# Antibody Fv against a bacterial two-component hybrid sensor and regulator

Target sequence, possibly one domain of the protein: MNRLFSEFDALARELGVEKIKTIGDAYMAVAGLPDPNPDAIAAIAKMALGMIDRLGRVNSHFGWPLQIRIGIHSGPVVAGIIGAHRFIYDVWGDTVNVASRLEAYSLPNRIHVSRDIARHLVGRFALEPRGSIDVKGKGKLETFFLSRI

Starting Fv: VH: DVQLQESGPSLVKPSQTLSLTCSVTGDGITRISVSWIRKFPGNRLEYMGFVYYDGVKYYNPSLKSRISITRDTSKNQYYLDLNSVTTEDTATYYCANNDGAYWGQGTLVTVSA VL: DIVLTQSPATLSVTPGNSVSLSCRASQSVVDFLHWYQQKSHESPRLLIKYTDILESGIPSRFSGSGSGTDFTLSINSVETEDFGMYFCQQVLKDPRTFGGGTKLEIK

Folding the sequences together gives this model.
């Protein structure tokens, strides 16, 4: 796990994506803070594709059978610094919860995105409609799998 | 505001290469992405392809062996080359931004001997 | 390729009346469908994006609806400047494709 997350950290730095935290075997990253922009959404998509590539290389090198599920969503978040002695920058809110649901309902080595993400990326990346997921308090959301053209 | 304008020859002979230029002016144009669309006689529209500001390209498979879309970022110009044209390539050619909000005026290109 | 079938091919209307134009897709495009207007000797003009989002500067008498494979452009109280060609475009799958158009003409 630590070796894989180090590869993801390097990729995030390369693409200008901010790692927020790891939660057990989950990796959370964000782009577009404090302000969203179109380049941030493309950077997150490139990050997700690169993570699958890096996982493949790590698996081959060590003989590991690891797989990854990825969820991407955009929207407002709450950000802050947590801790009295070691400060940790973190984000939370409905956007994070939706991204987590997209990740959970994804498939191994697939990138699951919301409609808002799909609308920003269509034409530049390939998008396959997957259907709707239920999100508590928000109803059904149309979702897509993202891949390279 | 963004403005696009097509330029190039109005007449091309069969088997030659059709070359058009899209000139882009206005505010915020360093991140524009450009599409090429053509309209045939009889009102049929065909999406030909695009280039993003970072160089990512797409070509319609129906044209893939004949089409090239390139750019010169220092001149804010985008280029369409269509090789080995026939009379069936006679159309009005447009450049537009990728979301369709801004279009050039179009240029009629006739392919005839 | 996703085929878009527009109907009717020609629609004659008296100014002041309302009309609806149909676009049917050969497979679901979810809501990734745009509407354009093109008058004689002019470039296409984006009216509606993503099924029902009115483009800035477009009169509110234009509206869009539908999902999946069936889409409608509605014009409430047609004005004389509205006559011309109307095209739908799907933007979900490459190549992006256009419908064959509906001609809106004065009755």
């Amino acid at each position: 796990m630590n070796r894989l997350f180090s590869e993801f950290d390097a990729l995030a730095r390369e693409l200008g994506v901010e790692k927020i935290k790891t939660i057990g075997d989950a990796y959370m990253a964000v782009a577009g803070l404090p302000d969203p922009n179109p380049d941030a959404i493309a950077a997150i998509a490139k990050m997700a594709l690169g993570m699958i590539d890096r996982l493949g290389r790590v698996n081959s090198h060590f003989g590991w059978p690891l797989q990854i599920r990825i969820g991407i969503h955009s929207g407002p978040v709450v950000a802050g610094i947590i801790g009295a002695h070691r400060f940790i920058y973190d984000v939370w809110g409905d956007t994070v919860n939706v991204a987590s649901r997209l990740e959970a309902y994804s498939l191994p080595n697939r990138i699951h995105v919301s409609r808002d993400i799909a609308r920003h990326l269509v034409g530049r990346f390939a998008l396959e409609p997957r259907g709707s997921i239920d999100v508590k308090g928000k109803g059904k959301l149309e979702t897509f799998f993202l891949s390279r053209i | 505001d963004v403005q696009l304008q097509e330029s190039g020859p109005s007449l091309v002979k069969p088997s030659q290469t059709l070359s058009l230029t899209c000139s882009v002016t206005g505010d915020g144009i360093t991140r524009i992405s450009v599409s090429w669309i053509r309209k045939f006689p009889g009102n049929r529209l065909e999406y030909m392809g695009f280039v993003y500001y970072d160089g990512v390209k797409y070509y319609n498979p129906s044209l893939k062996s004949r089409i090239s879309i390139t750019r010169d970022t220092s001149k804010n110009q985008y280029y369409l080359d269509l090789n080995s044209v026939t009379t069936e390539d006679t159309a009005t050619y447009y450049c537009a931004n990728n979301d369709g909000a801004y279009w050039g005026q179009g240029t009629l290109v006739t392919v005839s001997a | 390729d996703i085929v878009l079938t527009q109907s009717p091919a020609t629609l004659s209307v008296t100014p002041g009346n309302s009309v609806s134009l149909s676009c049917r897709a050969s497979q679901s495009v979810v809501d990734f469908l745009h509407w354009y207007q093109q008058k004689s000797h002019e470039s296409p003009r984006l009216l509606i994006k993503y099924t029902d989002i009115l483009e800035s500067g477009i009169p509110s008498r234009f509206s869009g609806s539908g999902s999946g494979t069936d889409f409608t452009l509605s014009i409430n109280s047609v004005e004389t400047e509205d006559f011309g060609m109307y095209f739908c475009q799907q933007v979900l799958k490459d190549p992006r494709t256009f419908g064959g158009g509906t001609k809106l003409e004065i009755k």

Numbering is sequential along each chain. The site on the target comprised helix residues K46, R115 and A118 to H120, strand residues L127, P129, E142 and F144, and loop residues D39, V122 to R124 and I149. All structures and binding effects described here were computed, not measured.

## The contacts around target R119 and G123

The first variant combined heavy R31W/F50P with light Y50L. Heavy R31 had formed a salt bridge with target D39, heavy F50 had rested on target G123, and light Y50 had lain against target R119, hydrogen bonding to its backbone. Predicted binding was sharply reduced, and no reliable complex emerged. Losing a charge pair and two aromatic rings at once left the cause unresolved.

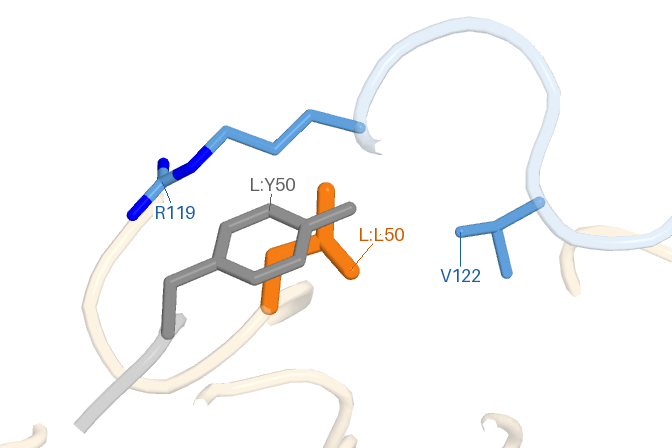
Light Y50L near target R119 and V122, with the old side chain gray, the new one orange and target residues blue. Throughout, dashed lines are the polar contacts of just the one model drawn; the discussion ignores those that don't recur across predictions.

Light Y50F alone removed only the hydroxyl from the ring on target R119. This variant was superior by the score and became the parent sequence. F50 still packed against R119 without the hydrogen bond, suggesting that the ring supplied the useful contact and the hydroxyl did not repay the cost of shedding water.

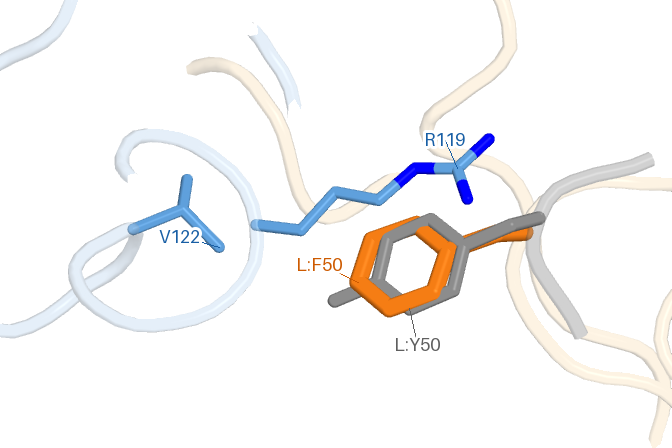
Light Y50F beside target R119 and V122.

## The edge at target I149

Heavy K57A shortened a CDR-H2 lysine that grazed target I149. Computed binding went down, so K57 stayed. Alanine made no lasting contact, though so faint an interaction hardly explained the loss.

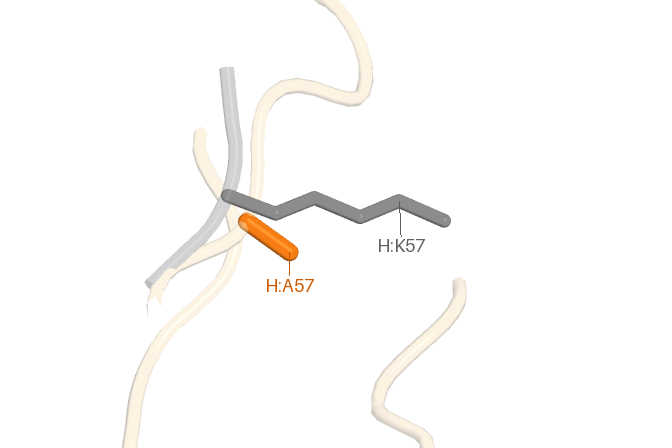
Heavy K57A, with no target residue near enough to draw.

## The hydrophobic patch around target V122

Light L92Y enlarged a CDR-L3 leucine in loose contact with target V122, L127, P129 and F144. The calculation strongly disfavored it and gave no dependable pose. Tyrosine may have been too bulky or too polar for this nonpolar hollow.

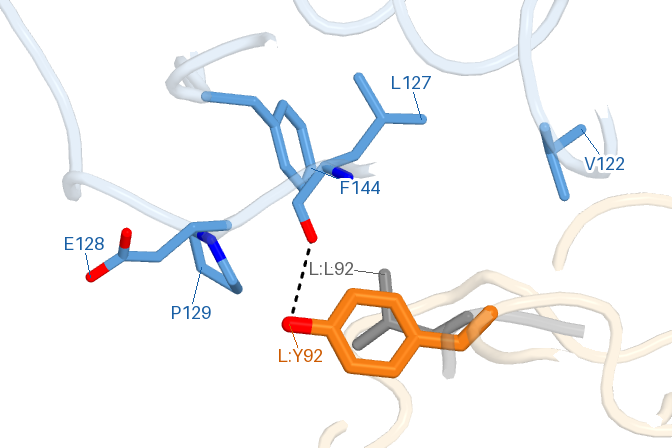
Light L92Y among target V122, L127, E128, P129 and F144.

Light F32Y added a hydroxyl to the CDR-L1 ring nestled against target A118, R119, V122 and F144. Computed binding fell steeply, and the Fv could not be placed with confidence. The ring probably fitted too closely to accept an extra polar group.

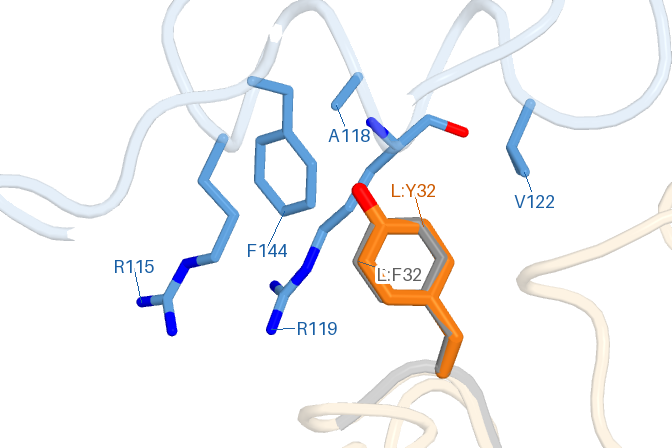
Light F32Y, laid onto the parent's pose, with target R115, A118, R119, V122 and F144.

## The target loop at G123 and its neighbors

Heavy F50L replaced the ring lying on target G123. The variant was far inferior by the score, with no trustworthy pose. Glycine leaves the backbone exposed, and a flat ring plausibly covered it better than branched leucine could. Proline here may likewise have contributed to the first variant's result.

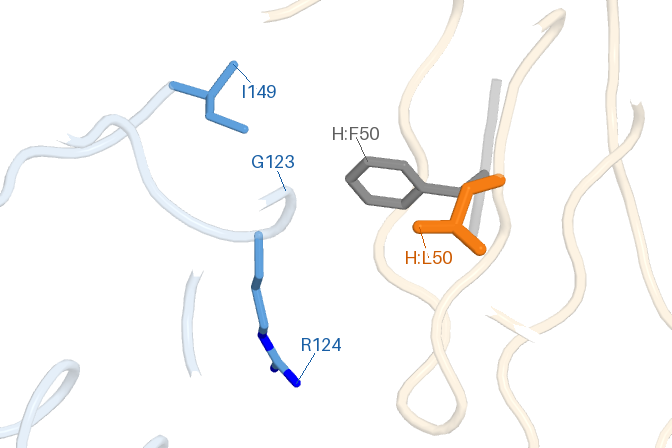
Heavy F50L near target G123, R124 and I149.

Light K93Y/R96Q changed two basic CDR-L3 residues. K93, paired with target E128 in the starting model, had no persistent contact in the parent, while R96 brushed target V122 and G123. Predicted binding was improved, and both substitutions were carried forward. Y93 packed on target P129, and Q96 remained at the fringe of G123. Either the ring against proline or less positive charge facing an arginine-rich site could have helped.

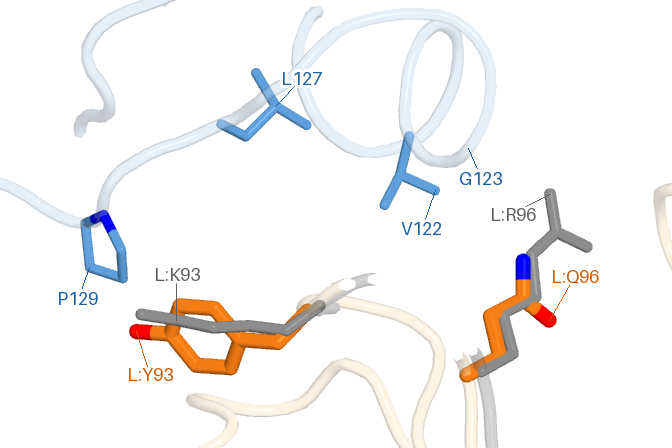
Light K93Y/R96Q with target V122, G123, L127 and P129.

Heavy R31P/N98K came together with light D94N. Heavy R31 had paired with target D39, heavy N98 had made no regular contact, and light D94 had just reached target I149. The calculation favored this variant, which became the parent sequence.

Heavy P31 gave up the salt bridge, heavy K98 skimmed target H120 and V122, and light N94 hydrogen bonded to the backbone of target G123. Elsewhere, heavy V56 settled onto target R124, while light Y93 loosened from P129. Unlike aspartate, asparagine can donate a hydrogen bond, which may have helped, but no substitution could be credited alone. The D39 salt bridge appeared dispensable in this combination.

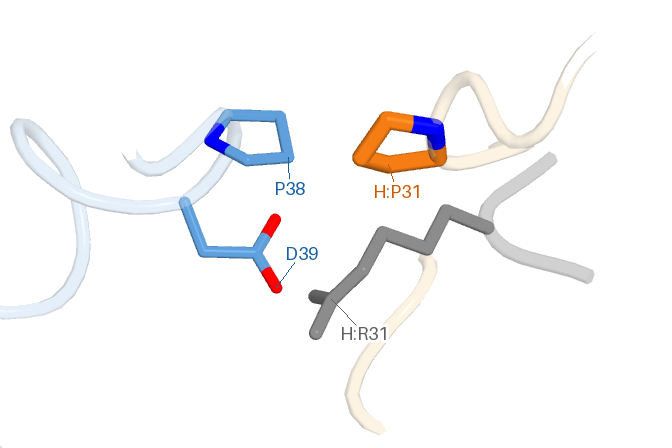
Heavy R31P beside target P38 and D39.

## CDR-H2 at target R124 and the flanks of R119

Heavy V56Q/Y58W altered the valine on target R124 and a tyrosine in marginal contact with target I149. Predicted binding was reduced, and the parent was retained. Q56 hydrogen bonded to R124 and W58 packed on I149, yet these contacts brought no net gain. An exposed hydrogen bond may have been worth less than valine's nonpolar packing.

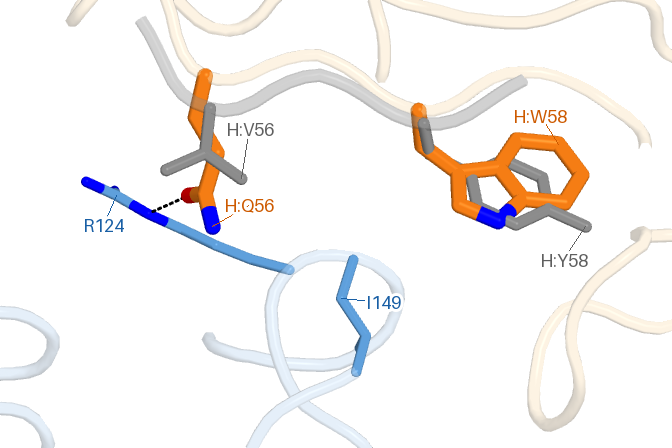
Heavy V56Q/Y58W with target R124 and I149.

Heavy D54Y was paired with light F50Q. D54 had formed salt bridges with target K46 and R124, also packing against the latter, and light F50 had covered target R119. Computed binding went far down, leaving no credible pose. Removing the acid between two basic residues or the ring from R119 could each have been responsible.

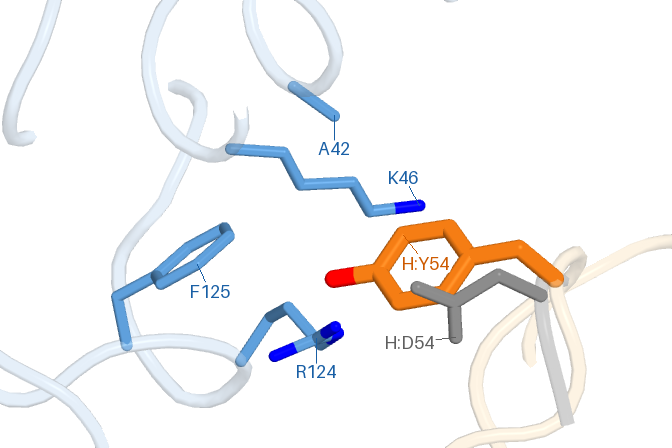
Heavy D54Y, laid onto the parent's pose, with target A42, K46, R124 and F125.

Heavy K98R and light I53L were conservative substitutions at peripheral positions: K98 lightly touched target H120 and V122, and I53 target R119. Predicted binding was essentially unchanged, and neither was adopted. R98 hydrogen bonded to the backbone of target R119, H120 and V122, while L53 stayed marginal. The new bonds may merely have replaced bonds to water.

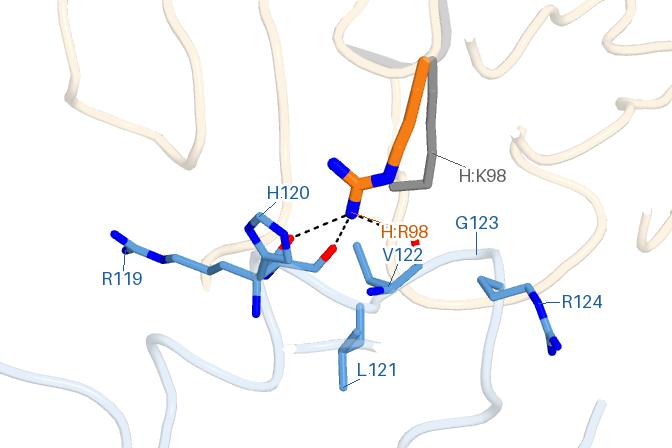
Heavy K98R along target R119 to R124.

## The rim from target E128 to I149

Light Y93K/N94Y restored the original lysine in place of a ring that now only grazed target L127 and P129, and replaced the asparagine bonded to the G123 backbone. The variant was inferior by the score and was set aside. K93 formed a salt bridge with target E128, Y94 kept a backbone hydrogen bond while packing on G123 and I149, and heavy Y58 also packed on I149. These added contacts did not explain the decline, although both comparisons at light 93 went against the design with lysine.

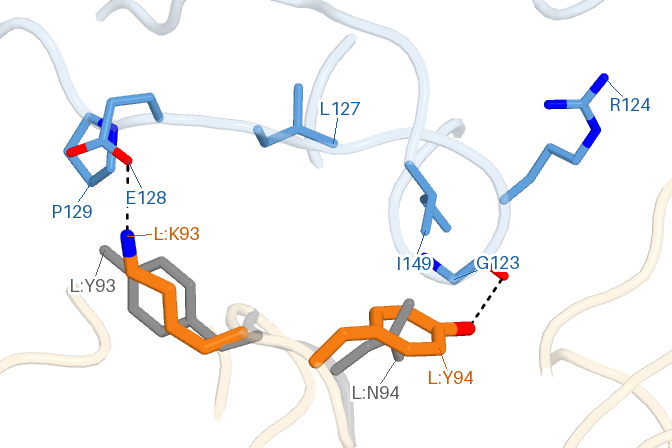
Light Y93K/N94Y with target G123, R124, L127, E128, P129 and I149.

Heavy I32L/Y58W changed a CDR-H1 residue with no stable target contact and the tyrosine at the edge of target I149. Computed binding stayed about level, so the parent remained. L32 made no steady contact either, and W58 again packed on I149. Tryptophan thus seemed tolerated, pointing to V56Q as the likelier cause of the earlier V56Q/Y58W loss.

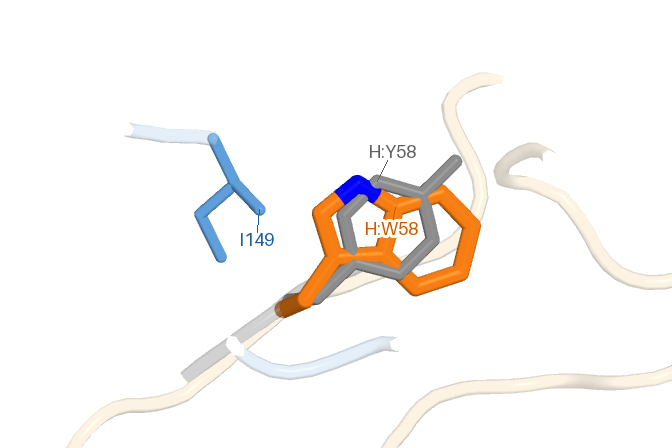
Heavy Y58W against target I149.

Heavy K57A was repeated in the current parent, where the lysine still only brushed target I149. The calculation disfavored it again. A57 lost that contact and heavy Y58 packed on I149, while heavy V56 lost its packing on target R124 and light N94 its bond to G123. K57 may therefore have helped position neighboring contacts.

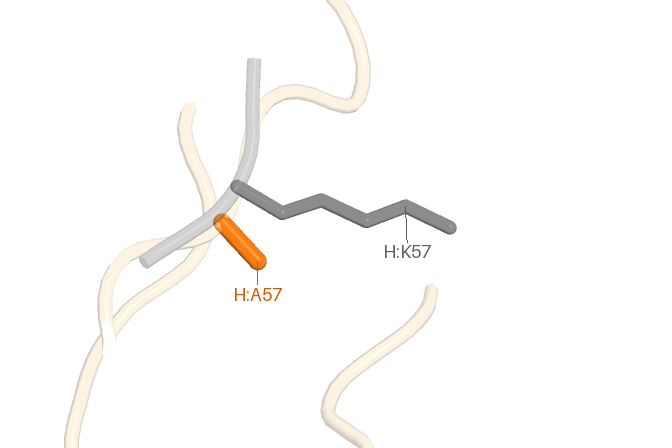
Heavy K57A, with no target residue within drawing range.

## Target R124 and the CDR-L2 periphery

Heavy V56N with light E55M replaced the valine on target R124 and a glutamate lacking any consistent target contact. Predicted binding was reduced, and the variant was not kept. N56 scarcely reached R124, M55 found no partner, and light N94 lost its hydrogen bond to target G123. Both variants with an amide at heavy 56 lost ground, consistent with a nonpolar preference, though each carried a second substitution.

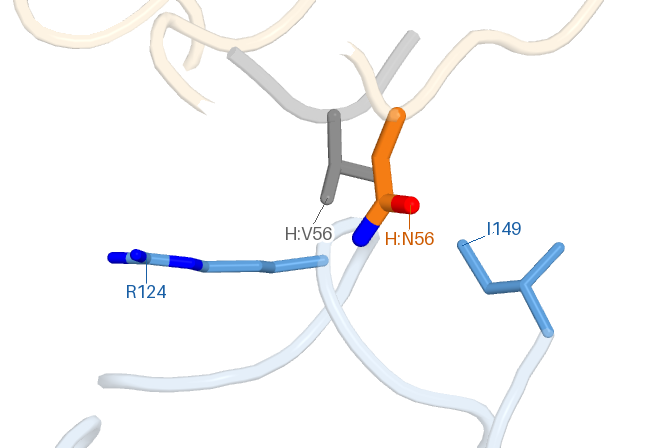
Heavy V56N near target R124 and I149.

## The interface as a whole

The best design carried heavy R31P/N98K and light Y50F/K93Y/D94N/R96Q. It was far superior to the start by the score, with a moderately confident predicted interface.

Final Fv: VH: DVQLQESGPSLVKPSQTLSLTCSVTGDGITPISVSWIRKFPGNRLEYMGFVYYDGVKYYNPSLKSRISITRDTSKNQYYLDLNSVTTEDTATYYCANKDGAYWGQGTLVTVSA VL: DIVLTQSPATLSVTPGNSVSLSCRASQSVVDFLHWYQQKSHESPRLLIKFTDILESGIPSRFSGSGSGTDFTLSINSVETEDFGMYFCQQVLYNPQTFGGGTKLEIK

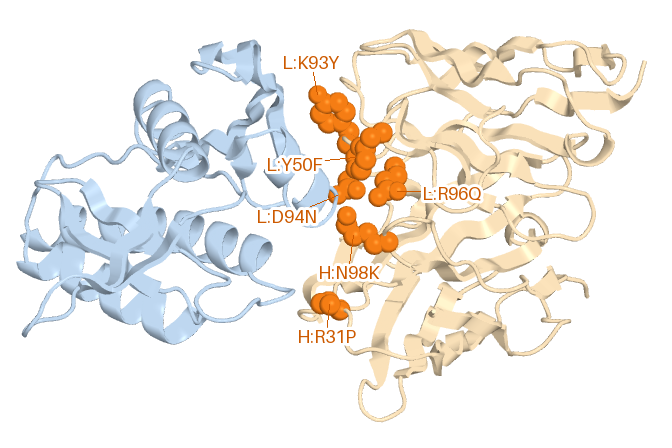
The final complex, with the target pale blue, the binder pale orange and side chains that differ from the start as orange spheres.

The predictions favored close nonpolar packing at the center: phenylalanine at light 32 against target A118, R119, V122 and F144, at light 50 on R119, and at heavy 50 on G123. Leucine suited light 92 beside target P129, next to light V30 on P129, E142 and F144.

Around this core, the favored model paired acids with the target's basic residues, light D31 with R115 and R119 and heavy D54 with K46 and R124, although neither acid was tested alone. Heavy Y52 and V56 packed on target R124, heavy Y53 on D39, and light N94 bonded to the G123 backbone. Lysine was preferred to alanine at heavy 57.

The calculations argued against tyrosine at light 32 or 92, against removing the ring at heavy 50 and, less firmly, against amides at heavy 56. Extra hydrogen bonds, salt bridges or bulk at the rim did not reliably improve predicted binding.